User: The site I'm looking at is on an HxlR-like transcription factor from Microbacteriaceae. It poses a mixed problem: greasy side chains lie among acids and bases, so a binder must bury hydrophobic groups without stranding a charge. The starting point is a 64-residue minibinder with an arginine-rich first helix, a loop and a second helix.

Target sequence: MKKTLRSDCPIAASLDILGDRWTMLILRDMLLGGKSQFGEFAAAEGVATNILADRLATLVERGIIERVPDEADRRKYHYRVLRPGVELLPVIAELVVWGVKNTDVPPSAEFESMLNSDTRAAFVGERTKQLLAQI
Starting binder: QRRRRRRRRRRRLRKARLKLEIMMEFYDEYMEAREKGDEIPGFNMEEFEEAIRDVMEEIKELLQ

Predicted structure:
């Protein structure tokens, strides 16, 4: 007997994890921005701390990121993207392209390398190598 | 059906405990920053305390 309201579609399954604005912005901050600490995530977006903690907990539980004690100060933690998370970099890059084309966001130099398909592919490839080297 | 419910409960409990750990570690970082005179934008202690209480209640329910 089928009791779930969600289909077996891979997109639907992905949205169980990723279908939240805060999750995608955390991943933006990690994958594009190189951010690794709780206080850095979505700082400009006004996210409540309980929401941020919930989203980080989900990402850790799902094996997308990991929580790592800081070597210099054991009371502090960093978050590090794991391979399933690194694999989301092309998805984030395509979201930038779609957002620039289809919404009223102002132009931004920080995303310019992603707007052309060749430079986007080069950026994604280089950034992927950097992120995987840190695992 | 009983096995599925138990697996969901265990998964929810692990996440709730992890969320609590993350929040408490941030609280420690917040208190350290305040002691040094630094600001943490957007932090609201009342909101934080309510969220902690909510997580604690969820854990209590899941342990029943």
């Amino acid at each position: 007997m089928k009791k779930t309201l969600r289909s077996d579609c891979p997109i639907a399954a992905s949205l169980d994890i990723l279908g939240d604005r805060w999750t995608m912005l955390i991943l933006r901050d990690m994958l594009l921005g190189g951010k690794s600490q709780f206080g850095e995530f979505a700082a400009a977006e006004g996210v409540a701390t309980n929401i941020l903690a919930d989203r980080l907990a989900t990402l850790v539980e799902r094996g997308i990121i990991e929580r790592v004690p800081d070597e210099a100060d054991r009371r502090k933690y960093h978050y590090r993207v794991l391979r399933p998370g690194v694999e989301l970099l092309p998805v984030i890059a395509e979201l930038v392209v779609w957002g620039v084309k289809n919404t009223d966001v102002p132009p931004s130099a920080e995303f310019e390398s992603m707007l052309n398909s060749d430079t986007r592919a080069a950026f994604v490839g280089e950034r992927t190598k950097q992120l995987l080297a840190q695992i | 059906q009983r096995r599925r419910r138990r697996r969901r409960r265990r998964r929810r409990l692990r996440k709730a405990r992890l969320k609590l750990e993350i929040m408490m570690e941030f609280y420690d970082e917040y208190m350290e920053a305040r002691e040094k005179g630094d600001e943490i934008p957007g932090f609201n202690m009342e909101e934080f305390e309510e969220a902690i209480r909510d997580v604690m209640e969820e854990i209590k329910e899941l342990l029943q």

Model: One caution first: every structure and every binding effect discussed here is a computer prediction, not a measurement.

User: First, E25G/F48G. E25 is on helix 1, forming a salt bridge with the target's R67 and touching its Y77. F48, on helix 2, only grazes the target's T49. Both become glycine.

Model: This design is predicted to bind more tightly, and it becomes the running best. That is surprising at position 25, where G25 keeps only a slight touch on R67. The backbone of the binder's E21 now hydrogen-bonds to R67, which may partly compensate. F48 gives up very little contact. The two mutations can't be separated.

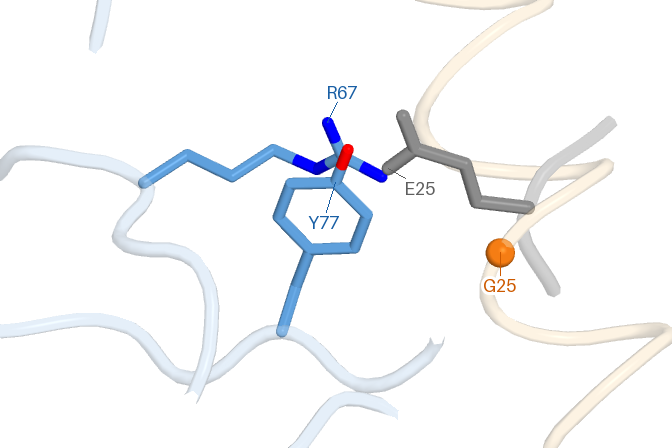
E25G on the binder, with the old side chain gray, the new residue orange and the target's R67 and Y77 blue. Only one of the repeated predictions is pictured each time, with dashes for its possible hydrogen bonds; the discussion ignores those that don't recur across predictions.

User: Next is L18I/G42N/N44D. L18 is on helix 1, against the target's A57 and V60. Positions 42 and 44 are in the loop, away from the target.

Model: Predicted binding is stronger again, so all three mutations are carried forward. I18 keeps A57 and V60 and adds the target's E61, while the binder's R14 gains a salt bridge to E61. Isoleucine is as greasy as leucine, so it plausibly suits the same surface. N42 and D44 make no lasting contact here, and their share of the gain is unknown.

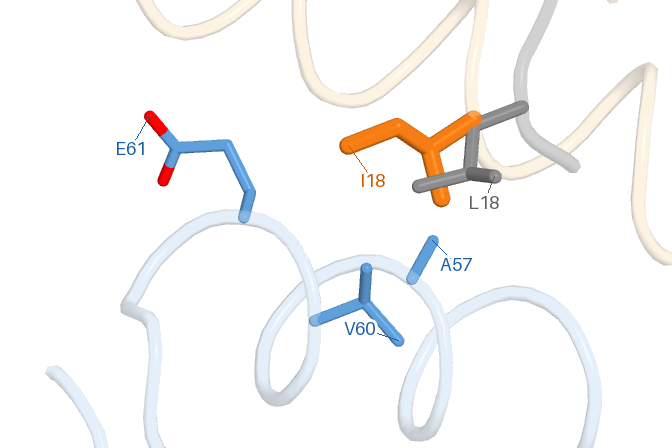
L18I on the binder, beside the target's A57, V60 and E61.

User: What about Q1E/I22E? Q1 is at the binder's start, grazing the target's K3. I22 is mid-helix 1, against the target's F38, A53, L56, A57 and Y79.

Model: The modelled interaction gets much weaker, and the running best stays. Neither new glutamate has a placement the model trusts. The likely reason is at position 22, where a negative charge replaces a greasy side chain in mostly hydrophobic surroundings.

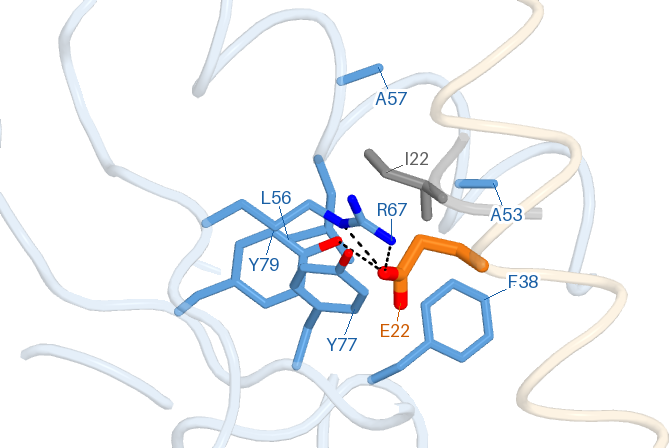
I22E on the binder, with target residues including F38, A53, L56 and A57.

User: Now R5V/K19S, both on helix 1. R5 doesn't touch the target. K19 pairs with the target's D54, hydrogen-bonds to N50 and lies against A53 and A57.

Model: It is predicted to weaken binding, so neither mutation is kept. The short S19 loses the salt bridge and the hydrogen bond, leaving only faint contact with A53, D54 and A57. The binder's K15 also loses its hydrogen bond to the target's T58. Those losses may contribute, but the pair doesn't prove that K19S is the cause.

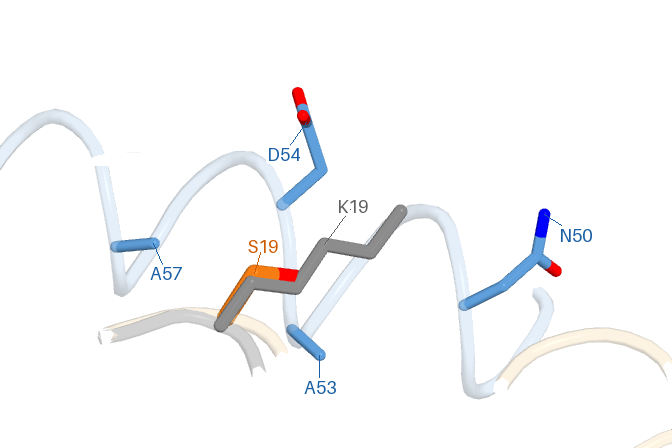
K19S on the binder, near the target's N50, A53, D54 and A57.

User: Then M23L/I40L, which swaps greasy for greasy. M23 is on helix 1 against the target's A53; I40 is in the loop, touching nothing.

Model: This one is predicted to strengthen binding and becomes the running best. L23 still covers A53, and L40 still has no target contact. The visible gain is elsewhere: the binder's E47, on helix 2, now reaches A48 and T49, with a side-chain hydrogen bond to T49's backbone. Why these mutations would cause that isn't clear from the contacts.

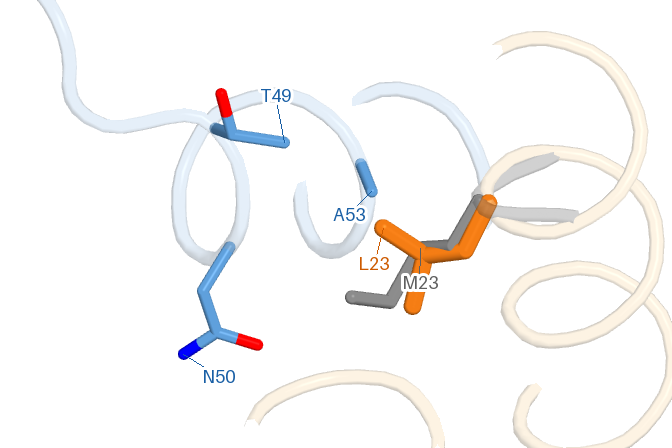
M23L on the binder, with the target's T49, N50 and A53.

User: F26M/E35A, both on helix 1. F26 sits against the target's F38, and E35 has no partner.

Model: There is a predicted gain, and both mutations join the running best. M26 keeps F38 and adds L52 and A53, perhaps because its flexible chain fits among them more easily than a rigid ring. L40 now meets F38 too, and N42's side chain hydrogen-bonds to F38's backbone. A35 makes no contact, so its part is unknown.

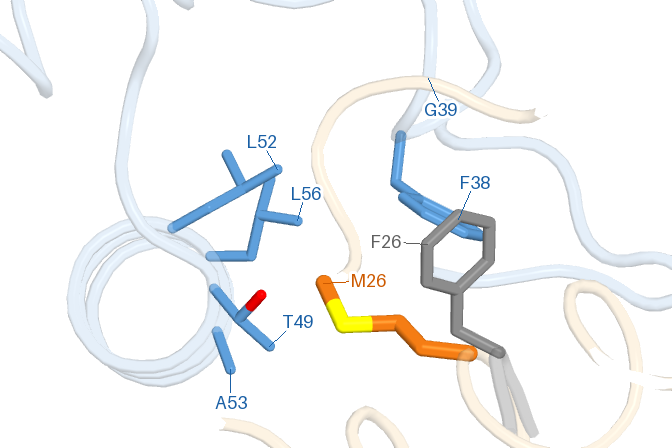
F26M on the binder, near target residues including F38, L52 and A53.

User: Q1F/K15R/M26Y next. Q1 now touches nothing. K15, on helix 1, pairs with the target's D54, hydrogen-bonds to T58 and also lies against A57 and E61.

Model: Predicted binding is far weaker, and the running best is unchanged. R15 keeps the positive charge and touches A57, T58 and E61, but loses the D54 salt bridge and the T58 hydrogen bond. Y26 meets F38 and G39 instead of F38, L52 and A53; its bulkier, more polar side chain may suit this greasy spot less well. F1 makes no contact. The three effects can't be divided.

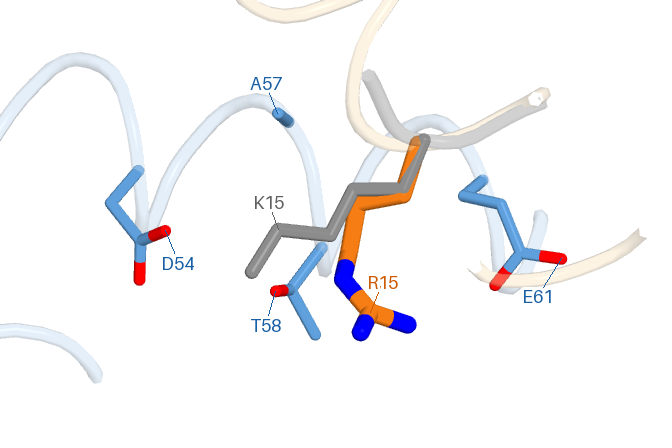
K15R on the binder, with the target's D54, A57, T58 and E61.

User: How does R8E/E47V do? R8 is on helix 1, just grazing the target's K3. E47 hydrogen-bonds to T49's side chain and backbone.

Model: Predicted binding is about the same, so the running best stays. E8 touches nothing. V47 gives up both hydrogen bonds but lies against T49 and N50, and that greasy contact may make up for the lost polar ones.

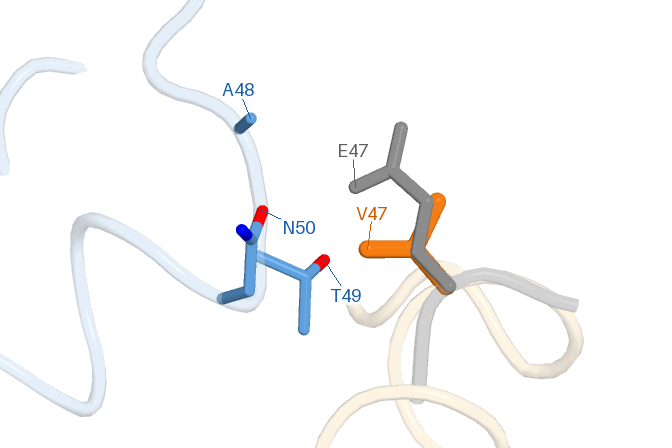
E47V on the binder, with the target's A48, T49 and N50.

User: K19A/L40R returns to K19, with its D54 salt bridge and N50 hydrogen bond, and puts a charge in the loop where L40 meets F38.

Model: There is no clear predicted change, and neither mutation is adopted. A19 keeps only light contact with A53 and A57, and R40 leaves F38. The binder's I22 picks up F38 and Y79, which might offset some of this. Since alanine also removes the D54 salt bridge, that loss alone doesn't explain the weaker K19S design.

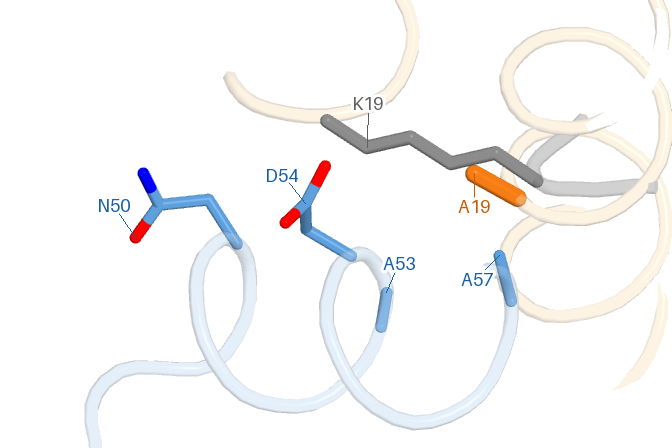
K19A on the binder, near the target's N50, A53, D54 and A57.

User: I18K/I22L changes two greasy helix 1 positions. I18 lies against A57, V60 and E61; I22 against A53, L56 and A57.

Model: It is predicted to bind much more weakly, and the running best holds. K18 keeps only V60, and a charged lysine probably suits that greasy patch poorly. L22 loses A53 but keeps L56 and A57 and adds R67 and Y79, so its own effect is hard to judge.

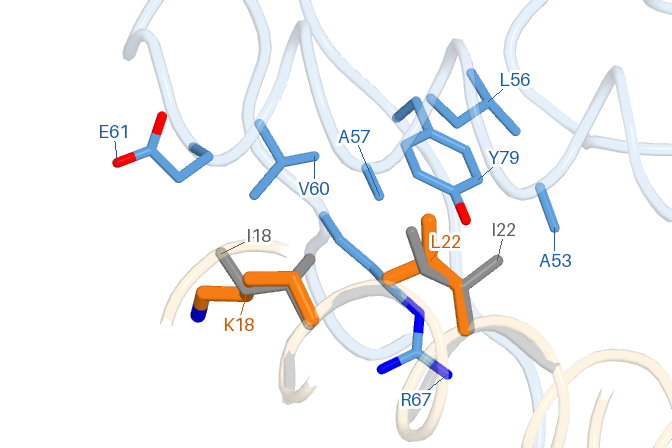
I18K and I22L on the binder, with target residues including A53, A57, V60 and E61.

User: E21D/E32A, again on helix 1. E21's backbone hydrogen-bonds to R67. E32 sits near the target's D73, acid beside acid.

Model: The modelled interaction is essentially unchanged, so the running best remains. D21 keeps the backbone hydrogen bond, as might be expected when only the side chain gets shorter. A32 removes the like-charge pairing, but no clear benefit appears.

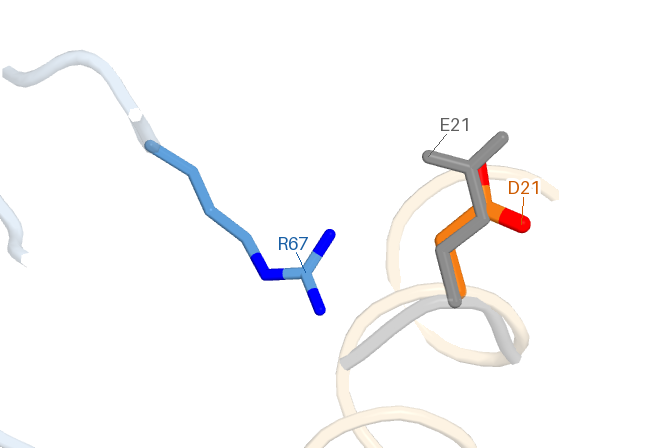
E21D on the binder, beside the target's R67.

User: Now the loop, with P41A/F43N. P41 lightly touches F38 and G39; F43 lies against F38 and T49.

Model: A large predicted loss, and neither mutation is kept. A41 and N43 both end up without target contact. Replacing an aromatic ring with a small polar side chain probably costs greasy contact at F38, though P41A may contribute.

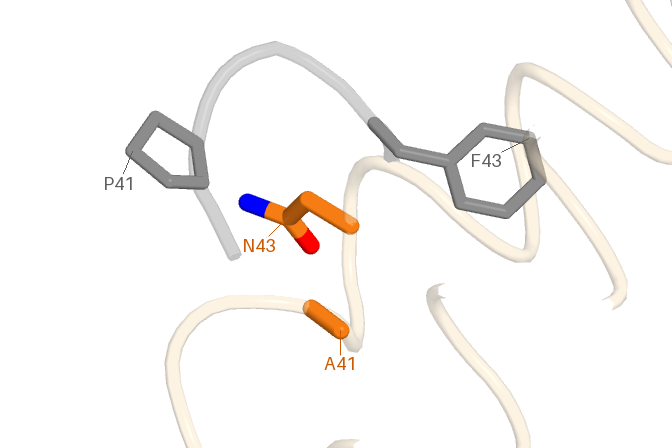
P41A and F43N, with the old binder laid onto the new pose and no target residue close enough to be drawn.

User: K19T/E47M combines two positions already seen. The starting contacts are K19 with D54 and N50, and E47 with T49.

Model: Predicted binding barely moves, and the running best stays. T19 keeps slight contact with A53 and A57 but loses the salt bridge. M47 lies against A48, T49 and N50, so greasy contact may again stand in for hydrogen bonds.

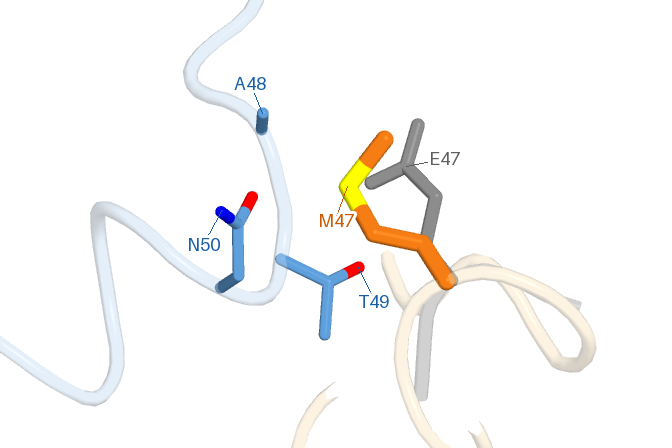
E47M on the binder, with the target's A48, T49 and N50.

User: I22V/D44Y trims I22 slightly and puts an aromatic ring in the loop, where D44's backbone hydrogen-bonds to T49.

Model: This design is predicted to bind far more weakly and is set aside. V22 meets F38 and A53 but loses L56 and A57, perhaps because it is smaller. Y44 loses the backbone hydrogen bond and only brushes T49. Either change could matter.

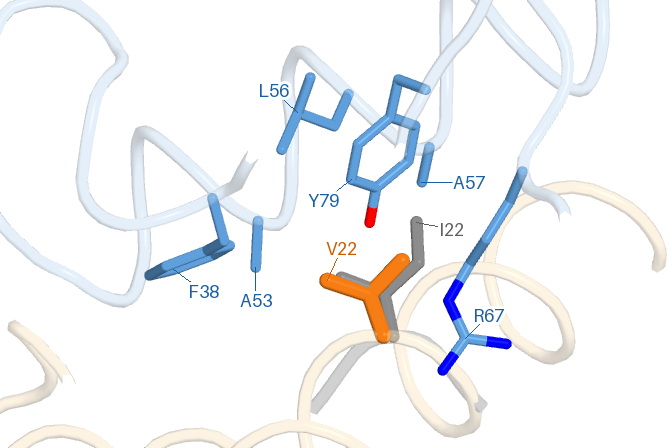
I22V on the binder, near target residues including F38, A53, L56 and A57.

User: And the opposite direction, I22W/G48Y? Both add a large aromatic side chain, one at the greasy contact and one on helix 2 near T49.

Model: Binding is predicted to weaken greatly, leaving the running best as it was. The model can't place either new side chain reliably. Tryptophan may simply be too large for the space isoleucine fills, but G48Y could share the blame.

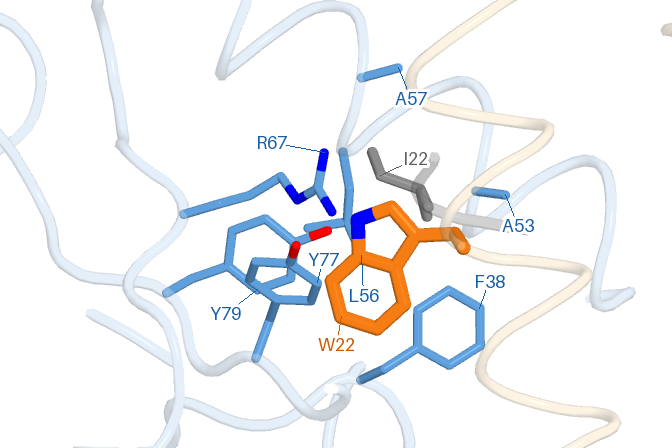
I22W on the binder, with target residues including F38, A53, L56 and Y79.

User: E47V/E50K stays on helix 2. E47 hydrogen-bonds to T49, while E50 touches nothing.

Model: No real change is predicted, so neither mutation is carried forward. V47 again trades its hydrogen bonds for contact with T49 and N50. K50 reverses a charge but still has no target partner, which fits a small effect.

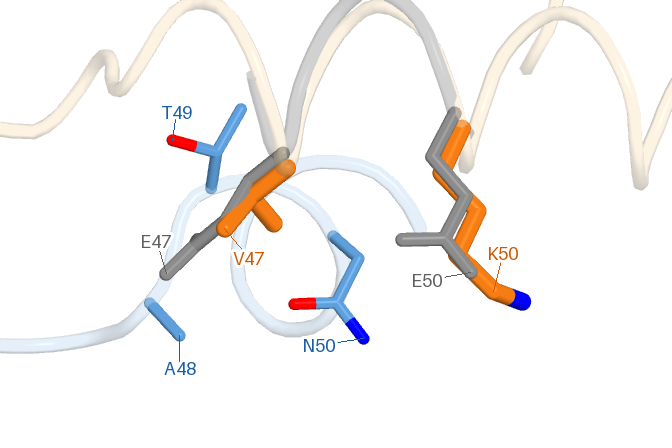
E47V and E50K on the binder, with the target's A48, T49 and N50.

User: Last, I22E/D44N. Glutamate goes in against A53, L56 and A57, and D44, whose backbone bonds to T49, becomes its uncharged relative.

Model: The predicted loss is large, and the running best stands. Neither new residue has a dependable placement. I22E gives a similar result here with a different partner, which strengthens the inference that a buried charge is the problem.

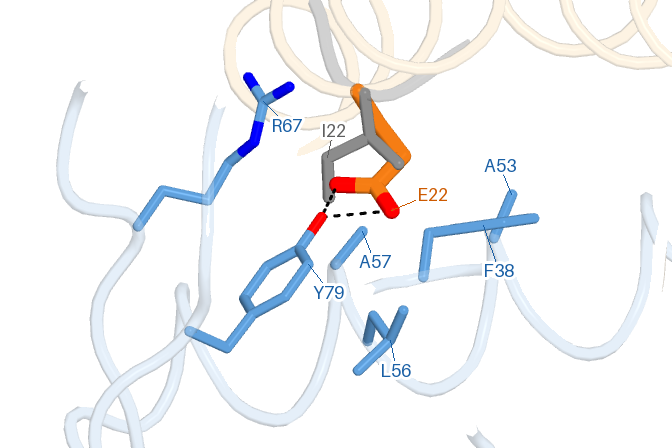
I22E on the binder, with target residues including A53, L56 and A57.

User: So which design finishes best?

Model: The one completed by F26M/E35A, which also carries E25G/F48G, L18I/G42N/N44D and M23L/I40L. It is predicted to bind far more tightly than the starting design.

Final design: QRRRRRRRRRRRLRKARIKLEILMGMYDEYMEARAKGDELPNFDMEEGEEAIRDVMEEIKELLQ

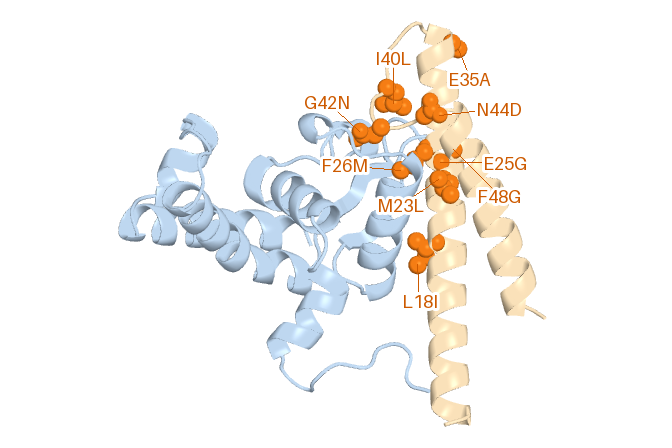
The whole final complex, with the target pale blue, the binder pale orange and the side chains that differ from the start shown as orange spheres.

User: What does this target want from a binder?

Model: The predictions favor a greasy stripe along helix 1. Position 22 looks most demanding: isoleucine meets A53, L56 and A57, and designs with E, L, V or W there all fare far worse, though always alongside another mutation. Position 18 favors isoleucine against A57 and V60, and lysine is best avoided. L23 suits A53, and M26 suits F38, L52 and A53.

Around that stripe, R11 and R14 pair with the acidic E61, and K15 with D54. Keeping K15 seems prudent, though K15R was only tried with other mutations. K19 also pairs with D54, yet designs with alanine or threonine there hold steady while the one with serine weakens, so its role is unsettled.

In the loop, keep F43 against F38 and T49, N42's side chain on the backbones of F38 and F41, and D44's backbone bond to T49. Position 47 is tolerant: glutamate, valine and methionine are predicted to perform alike. Above all, avoid placing charge in the greasy stripe, and don't assume that every salt bridge earns its place: the design that loses E25's is predicted to bind better.